# Nanobody substitutions against ribosomal protein bL21

The target is large ribosomal subunit protein bL21 from Spirochaetota.

Target sequence: MYALVEILGKQYKAVEGQTIQVDLINKMEEGSSLEYATVLAVVDENSAKFGTPYIADAKVKVTYVGDKKGDKIRVFKYEKRKGYRRTQGHRQRYSLITIDQIIA

Starting nanobody, numbered sequentially along the chain: QVQLQESGGGLVQAGGSLRLSCAASGFTGTFYRMGWYRQAPGKEREFVAAINSYGKTNYADSVKGRFTISRDNAKNTVYLQMNSLKPEDTAVYYCAAEDYSDDDYDQYWGQGTQVTVSS

The two are predicted to dock like this:
Amino acid sequence: MYALVEILGKQYKAVEGQTIQVDLINKMEEGSSLEYATVLAVVDENSAKFGTPYIADAKVKVTYVGDKKGDKIRVFKYEKRKGYRRTQGHRQRYSLITIDQIIA
Amino acid sequence: QVQLQESGGGLVQAGGSLRLSCAASGFTGTFYRMGWYRQAPGKEREFVAAINSYGKTNYADSVKGRFTISRDNAKNTVYLQMNSLKPEDTAVYYCAAEDYSDDDYDQYWGQGTQVTVSS
């Protein structure tokens, strides 16, 4: 069983017990509980339920783990220092949430 | 290299109990979250239970009241006490550990231990 949940305009596959990476959300205390009622679908082994656009009374309960940096992206920058070319690392920031419960 | 080693699986009659253990090696910190998943033949792997470093626990509805998760942070070890076992609990049980530090996240899996509940 999984749910499709909309968070900040993007869809994510939510499976109970999994920790997923989502676009950066407002910072809060690590371990805080959140609920999303923006459940677009719940898909089970033998069935699927779809909202219009959201399934009434469905929720996904999550725990905010913290923020995370994505994969390193190289940014080339020429330095005045003695002919060195230096590569600076840059990483996009994301948030991690754990899917505690799917209520459908 | 981080390695997770499960133990405590085996054959047990319905109504019986088993205690699973999972010890981590090659890791010097405290895992953010440790837990158990299971996979029965022909089924997808499913969540069973987890406990984070603050002691927050989560259980799948199918095991609530029968299974208890606990951890020993000093040993990086997680335990699953499984009581009132049913044939439906038959599966390979996998340990998982999650490391969240320095704004980075990693997940590790054990190789699994078989639990078989006979009727």

All structures and outcomes here are computed, so statements about binding describe predicted interface quality, untested by experiment.

## Design 1: Asp103Glu

Asp103Glu, in the binder's CDR3, is predicted to strengthen binding. The aspartate forms a salt bridge with target Arg93 and a backbone-to-backbone hydrogen bond with target Lys69. Glutamate keeps the salt bridge and trades the hydrogen bond for packing against target Asp67. Its extra methylene probably lets it lie along that strand while still reaching the arginine. Glu103 is carried forward.

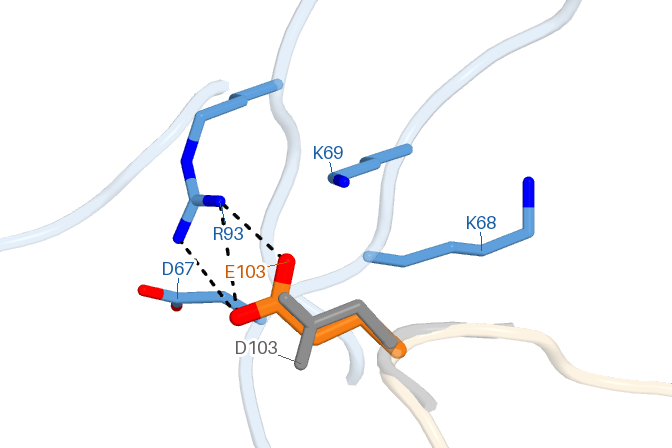
Asp103Glu, with the old side chain in gray, the new one in orange, and target Asp67, Lys68, Lys69 and Arg93 in blue. Each close-up shows one of several predicted models, with close polar atoms joined by dashes; some don't hold up in repeat predictions, and the text doesn't count them.

## Design 2: Lys56His/Glu103Asn

With Lys56His/Glu103Asn, predicted binding is about the same as for the best design so far. In CDR2, Lys56 hydrogen-bonds to target Thr63 and pairs with target Asp100, whereas histidine only grazes target Gly31. Asn103 gives up the salt bridge to target Arg93 and hydrogen-bonds to the backbone of target Asp67.

New contacts elsewhere may offset the two lost salt bridges: binder Tyr32 hydrogen-bonds to target Thr98, and binder Tyr54 settles against target Glu30 and Gly31. Neither substitution is kept.

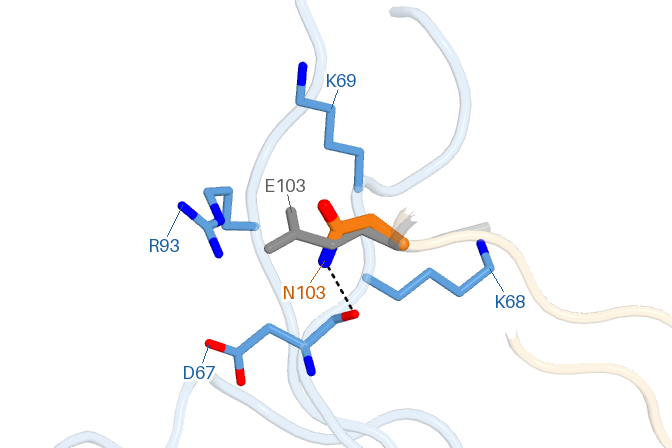
Glu103Asn beside target Asp67, Lys68, Lys69 and Arg93.

## Design 3: Tyr100Glu

Tyr100Glu, in CDR3, is computed to be highly unfavorable. The tyrosine lies across target Val65, Gly66 and Leu96 and hydrogen-bonds to the backbone of target Asp67. The variant cannot be placed reliably on the target, so its contacts are unknown. A carboxylate is costly to remove from water and is probably a poor replacement for an aromatic ring on this largely nonpolar patch. Tyr100 stays.

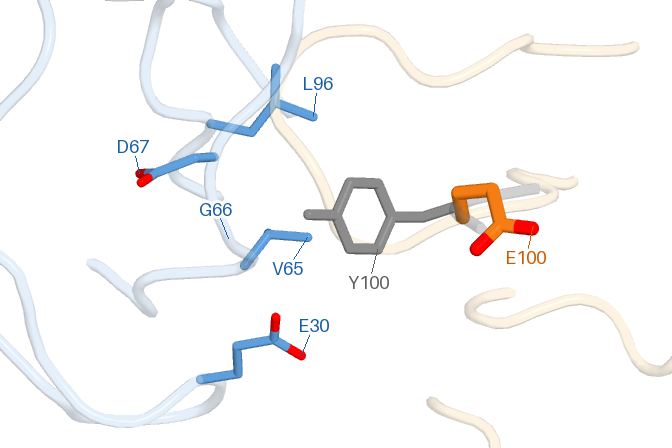
Tyr100Glu, overlaid on the earlier design's pose, with target Glu30, Val65, Gly66, Asp67 and Leu96.

## Design 4: Tyr32Val

Tyr32Val leaves predicted binding essentially unchanged. This CDR1 tyrosine rests against target Val65, while the smaller valine makes no consistent contact with the target. The ring therefore seems to contribute little, although it touches the same target valine as binder Tyr100. The best design so far stays as it is.

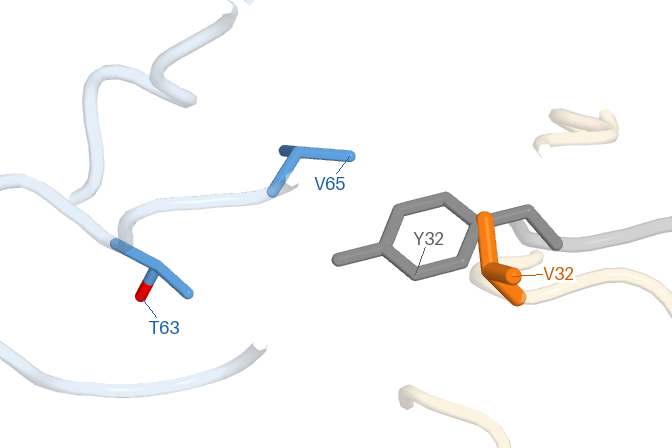
Tyr32Val near target Thr63 and Val65.

## Design 5: Glu98His

The modelled interface deteriorates sharply with Glu98His. In CDR3, Glu98 hydrogen-bonds to target Thr19, and with histidine there is no dependable binding pose. A bulky, mostly neutral ring may fit poorly where a carboxylate can accept a hydrogen bond from the threonine hydroxyl. The substitution is dropped.

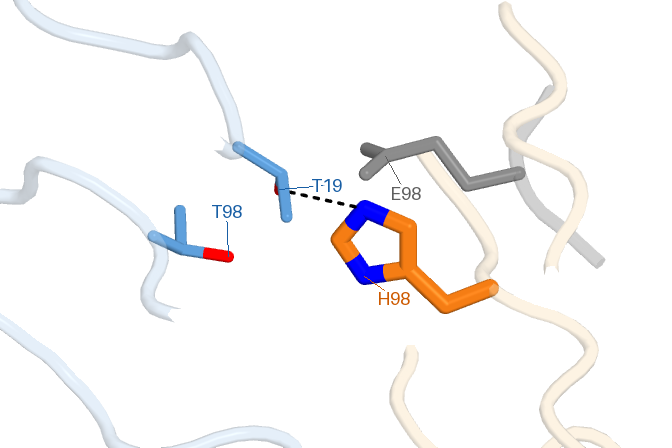
Glu98His with target Thr19 and Thr98.

## Design 6: Asn58His/Glu98Thr/Tyr100Met/Tyr105His

The design carrying Asn58His/Glu98Thr/Tyr100Met/Tyr105His is expected to be a much weaker binder. Beforehand, binder Asn58 sits against target Asp100, and binder Glu98 hydrogen-bonds to target Thr19. The two CDR3 tyrosines together cover target Thr19, Val65, Gly66 and Leu96.

No trustworthy pose emerges for the variant. Designs 3 and 5 suggest that positions 100 and 98 are sensitive, but they use other replacements, so the loss cannot be assigned to any one substitution. None is retained.

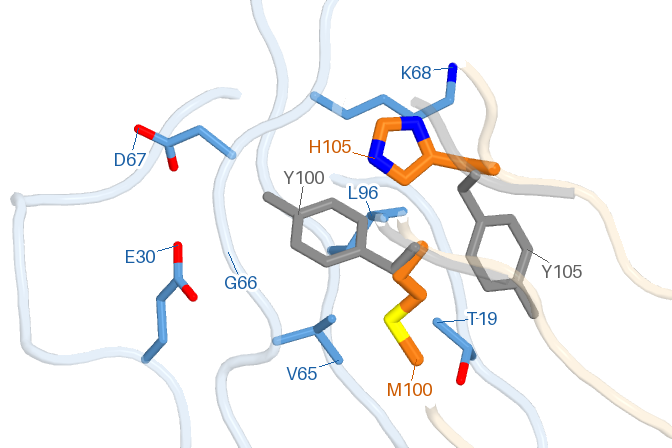
Tyr100Met and Tyr105His, overlaid on the earlier design's pose, with target residues including Thr19, Val65, Gly66, Asp67 and Leu96.

## Design 7: Thr57Glu/Glu98Asp

Predicted binding is stronger with Thr57Glu/Glu98Asp. Position 57, in CDR2, has no lasting target contact as either threonine or glutamate. The shorter Asp98 loses the hydrogen bond to target Thr19 and now only brushes that residue.

The gains appear elsewhere: binder Tyr105 takes up a hydrogen bond to target Thr19, and binder Tyr54 packs against target Glu30 and Gly31. The benefit may thus come from a small adjustment of the loops, though which substitution drives it is unresolved. Both are carried forward, along with Glu103.

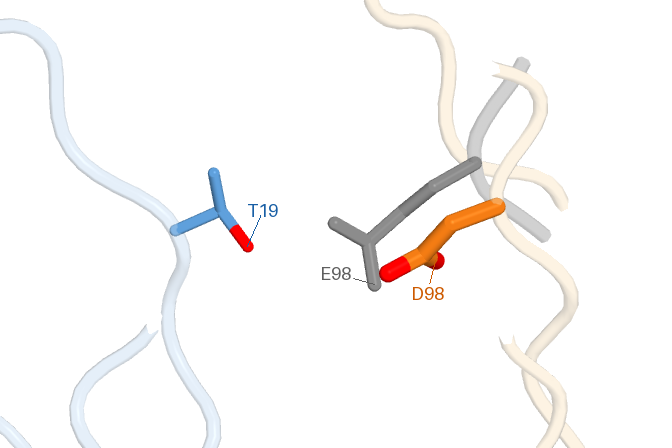
Glu98Asp next to target Thr19.

## Design 8: Tyr32Phe/Lys56Ile/Glu103Arg/Tyr105Ala

Tyr32Phe/Lys56Ile/Glu103Arg/Tyr105Ala is predicted to weaken binding greatly. In the best design so far, binder Tyr32 touches target Val65, while binder Lys56 and Glu103 form salt bridges with target Asp100 and Arg93, respectively. Binder Tyr105 lies against target Thr19, Val65 and Leu96 and hydrogen-bonds to the threonine.

The variant's placement is too uncertain to read contacts from. Phenylalanine is a conservative replacement, but the others remove a charge, reverse a charge and delete an aromatic ring, any of which could contribute. All four are discarded.

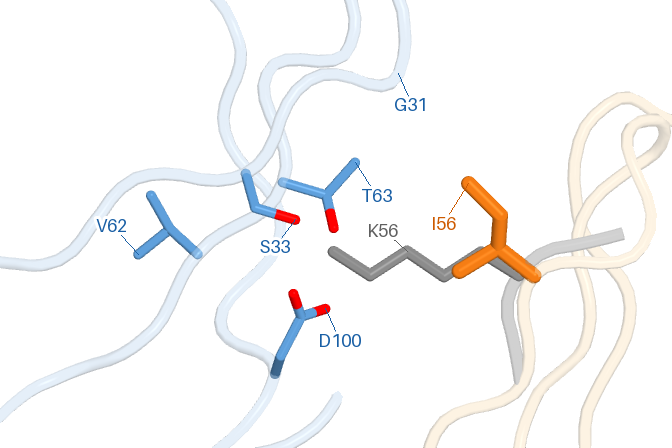
Lys56Ile, overlaid on the earlier design's pose, with target Gly31, Ser33, Val62, Thr63 and Asp100.

## Design 9: Lys56Ile

On its own, Lys56Ile is computed to be very unfavorable. The lysine hydrogen-bonds to target Ser33 and Thr63 and forms a salt bridge with target Asp100, whereas isoleucine holds no stable contact. A branched hydrocarbon has nothing to offer two hydroxyls and a carboxylate, which likely explains the loss. This substitution could be enough to account for design 8, without showing that the others there are harmless. Lys56 stays.

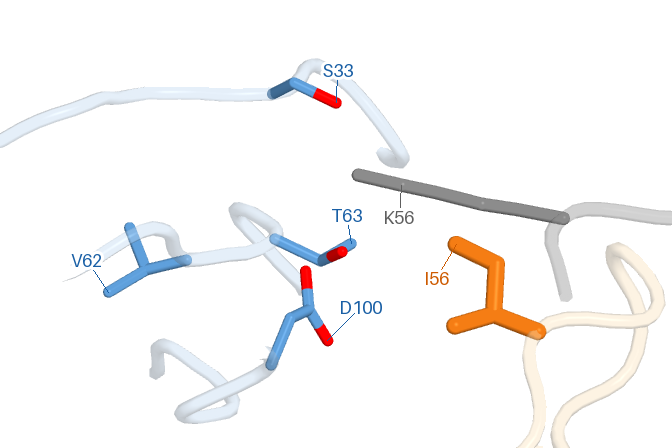
Lys56Ile among target Ser33, Val62, Thr63 and Asp100.

## Design 10: Asp104Leu

Asp104Leu is computed to be roughly neutral. In the best design so far, this CDR3 aspartate makes only glancing contact with target Lys68, and leucine finds no regular partner. The position appears peripheral enough to accept either a charged or a nonpolar side chain. Asp104 is retained.

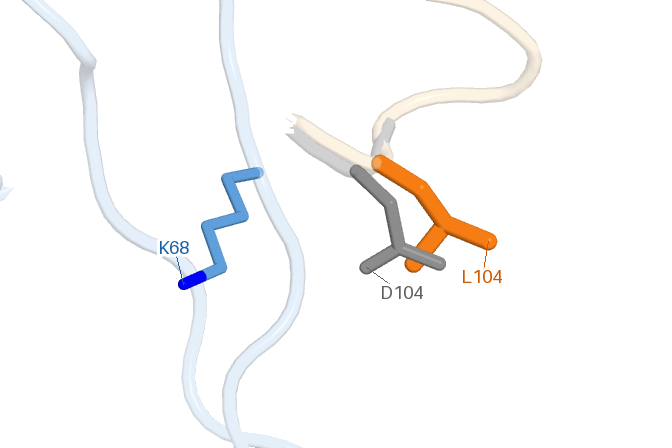
Asp104Leu near target Lys68.

## Design 11: Asp98Glu/Glu103Asp

Asp98Glu/Glu103Asp restores two starting residues, and the modelled interface deteriorates. Glu98 regains its hydrogen bond to target Thr19. Asp103 keeps the salt bridge with target Arg93 but no longer rests on target Asp67. Binder Tyr105 also loses its hydrogen bond to target Thr19 and its contact with target Val65, and binder Tyr54 comes away from target Glu30.

The result agrees with the preference for glutamate at position 103 in design 1, although the two substitutions are not separated here. Neither is adopted.

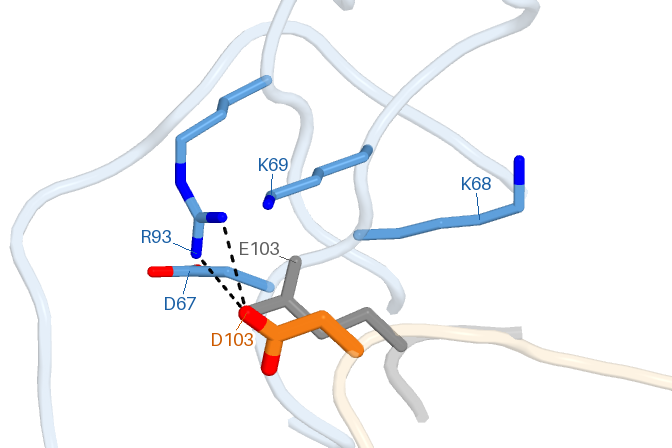
Glu103Asp with target Asp67, Lys68, Lys69 and Arg93.

## Design 12: Tyr32Val/Asn58Thr/Asp98Glu/Asp99Ser

With Tyr32Val/Asn58Thr/Asp98Glu/Asp99Ser, the nanobody is expected to be a stronger binder. Val32 gives up the contact with target Val65, and Thr58 sits against target Asp100 as the asparagine does. Glu98 again hydrogen-bonds to target Thr19, while position 99 has no persistent target contact before or after.

Elsewhere, binder Arg33 gains packing against target Gly17, binder Tyr54 hydrogen-bonds to the backbone of target Glu30, and binder Glu103 reaches target Lys68. These gains apparently outweigh binder Tyr105 losing its hydrogen bond to target Thr19 and its packing against target Val65. No single substitution can be credited, and all four are carried forward.

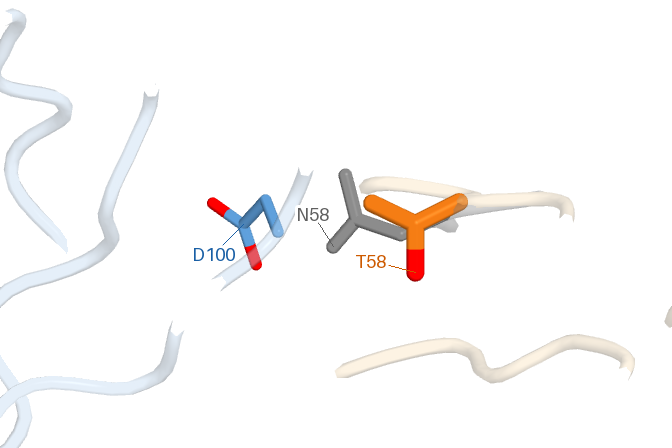
Asn58Thr beside target Asp100.

## Design 13: Glu103Arg

Predicted binding is weaker after Glu103Arg. Glutamate lies along target Asp67 and Lys68 and pairs with target Arg93, whereas arginine only leans on target Lys69. A positive side chain is probably unwelcome among these basic residues. It also lacks the contact with target Asp67 that both glutamate and the asparagine of design 2 make. Glu103 stays.

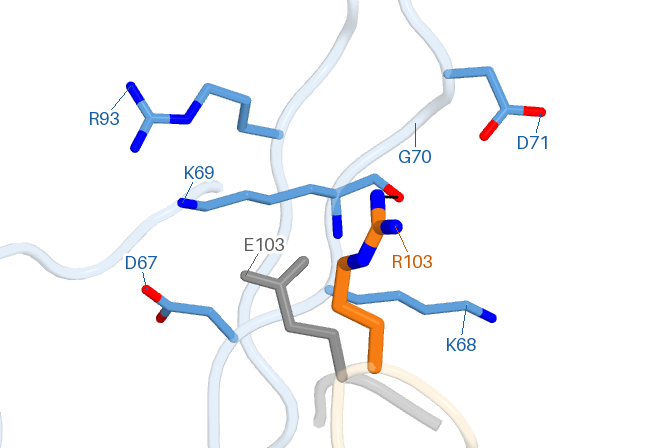
Glu103Arg with target Asp67, Lys68, Lys69, Gly70, Asp71 and Arg93.

## Design 14: Asn52Val

Asn52Val, in CDR2, is computed to be unfavorable. The asparagine only skims target Thr63 and valine has no sustained contact, so direct interactions explain little. However, nearby binder Tyr54 loses its hydrogen bond to the backbone of target Glu30 and its packing against target Glu30 and Gly31. Asn52 may help shape the loop that presents this tyrosine, and it is retained.

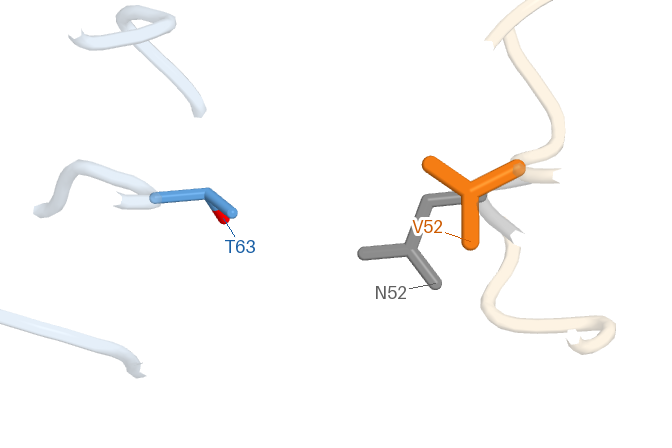
Asn52Val near target Thr63.

## Design 15: Lys56Ser

Lys56Ser is predicted to weaken binding substantially. Serine preserves the hydrogen bond to target Ser33 but cannot form the salt bridge with target Asp100, and the binder shifts position. Binder Arg33 leaves target Gly17 to pair with that aspartate. Binder Val32 meets target Glu30 and Gly31, while binder Tyr54 loses its bond to the target backbone.

The lysine's reach and charge seem to help hold the pose. The salt bridge is not indispensable in every setting, since histidine is tolerated alongside Asn103 in design 2. Lys56 is kept.

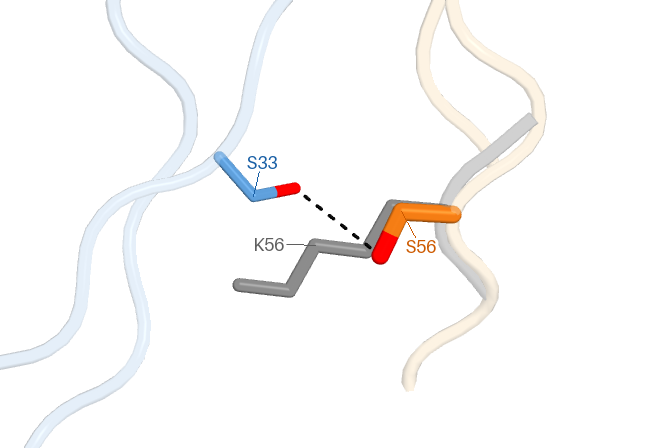
Lys56Ser with target Ser33, the old binder being overlaid on the new pose.

## Design 16: Gln107Pro

Gln107Pro makes predicted binding far weaker. Neither residue has a consistent target contact at this position near the end of CDR3, yet the interface rearranges. Binder Arg33 exchanges target Gly17 for a salt bridge with target Asp100, and binder Tyr54 loses its hydrogen bond to the backbone of target Glu30. Binder Asn52 gains hydrogen bonds to target Ser33 and the backbone of target Gly31.

Proline restricts the backbone and lacks an amide hydrogen, so it may alter how CDR3 sits and disturb the interface indirectly. The substitution is dropped.

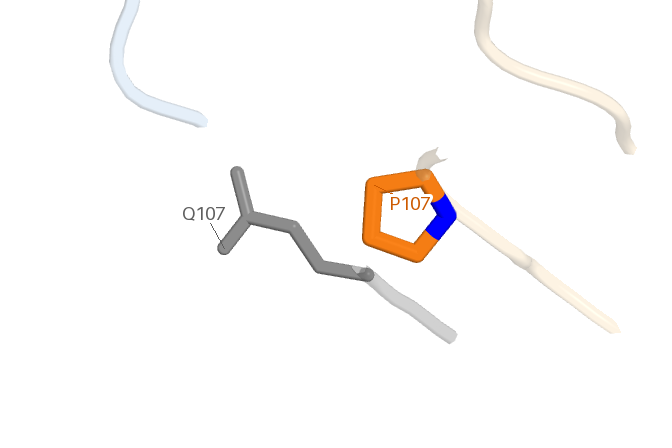
Gln107Pro, with no target residue close enough to be drawn.

## Final design: Tyr32Val/Thr57Glu/Asn58Thr/Asp99Ser/Asp103Glu

Design 12 is the best overall. It is expected to be a much stronger binder than the starting nanobody, and its interface is predicted with confidence. Position 98 is back to its original glutamate.

Final sequence: QVQLQESGGGLVQAGGSLRLSCAASGFTGTFVRMGWYRQAPGKEREFVAAINSYGKETYADSVKGRFTISRDNAKNTVYLQMNSLKPEDTAVYYCAAESYSDEDYDQYWGQGTQVTVSS

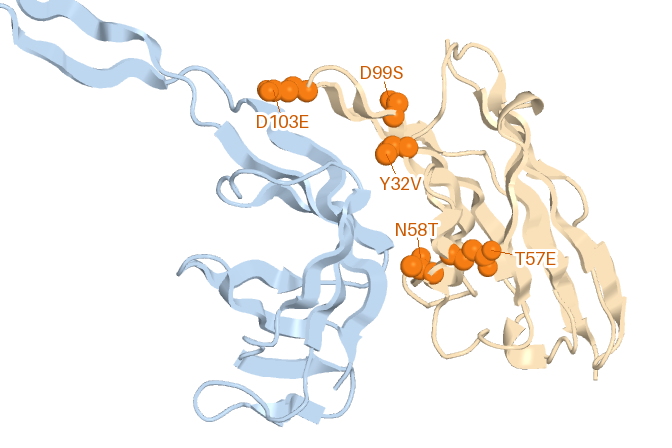
The whole final complex, with the target in pale blue, the binder in pale orange and the side chains that differ from the start as orange spheres.

## What this target wants from a binder

In CDR3, the predictions favor tyrosine at position 100, covering target Val65, Gly66 and Leu96. Binder Tyr105 extends that cover to target Thr19, though its contribution is never isolated. Position 98 suits an acidic residue beside target Thr19, with either glutamate or aspartate working in context. Position 103 favors glutamate, which reaches both target Asp67 and Arg93.

In CDR2, the predictions favor Lys56 facing target Ser33 and Asp100, and Asn52, which appears to support binder Tyr54 against target Glu30 and Gly31. Binder Arg33 and the framework residues Tyr37 and Phe47 complete the modelled interface around target Gly17, although these three and Tyr54 are never varied. Binder positions 32 and 104 tolerate the single substitutions tried.

The predictions argue against glutamate at binder position 100, histidine at 98, arginine at 103, and isoleucine or serine at 56. They also disfavor valine at 52 and proline at 107, positions that make little or no contact but seem to keep the contacting residues in place.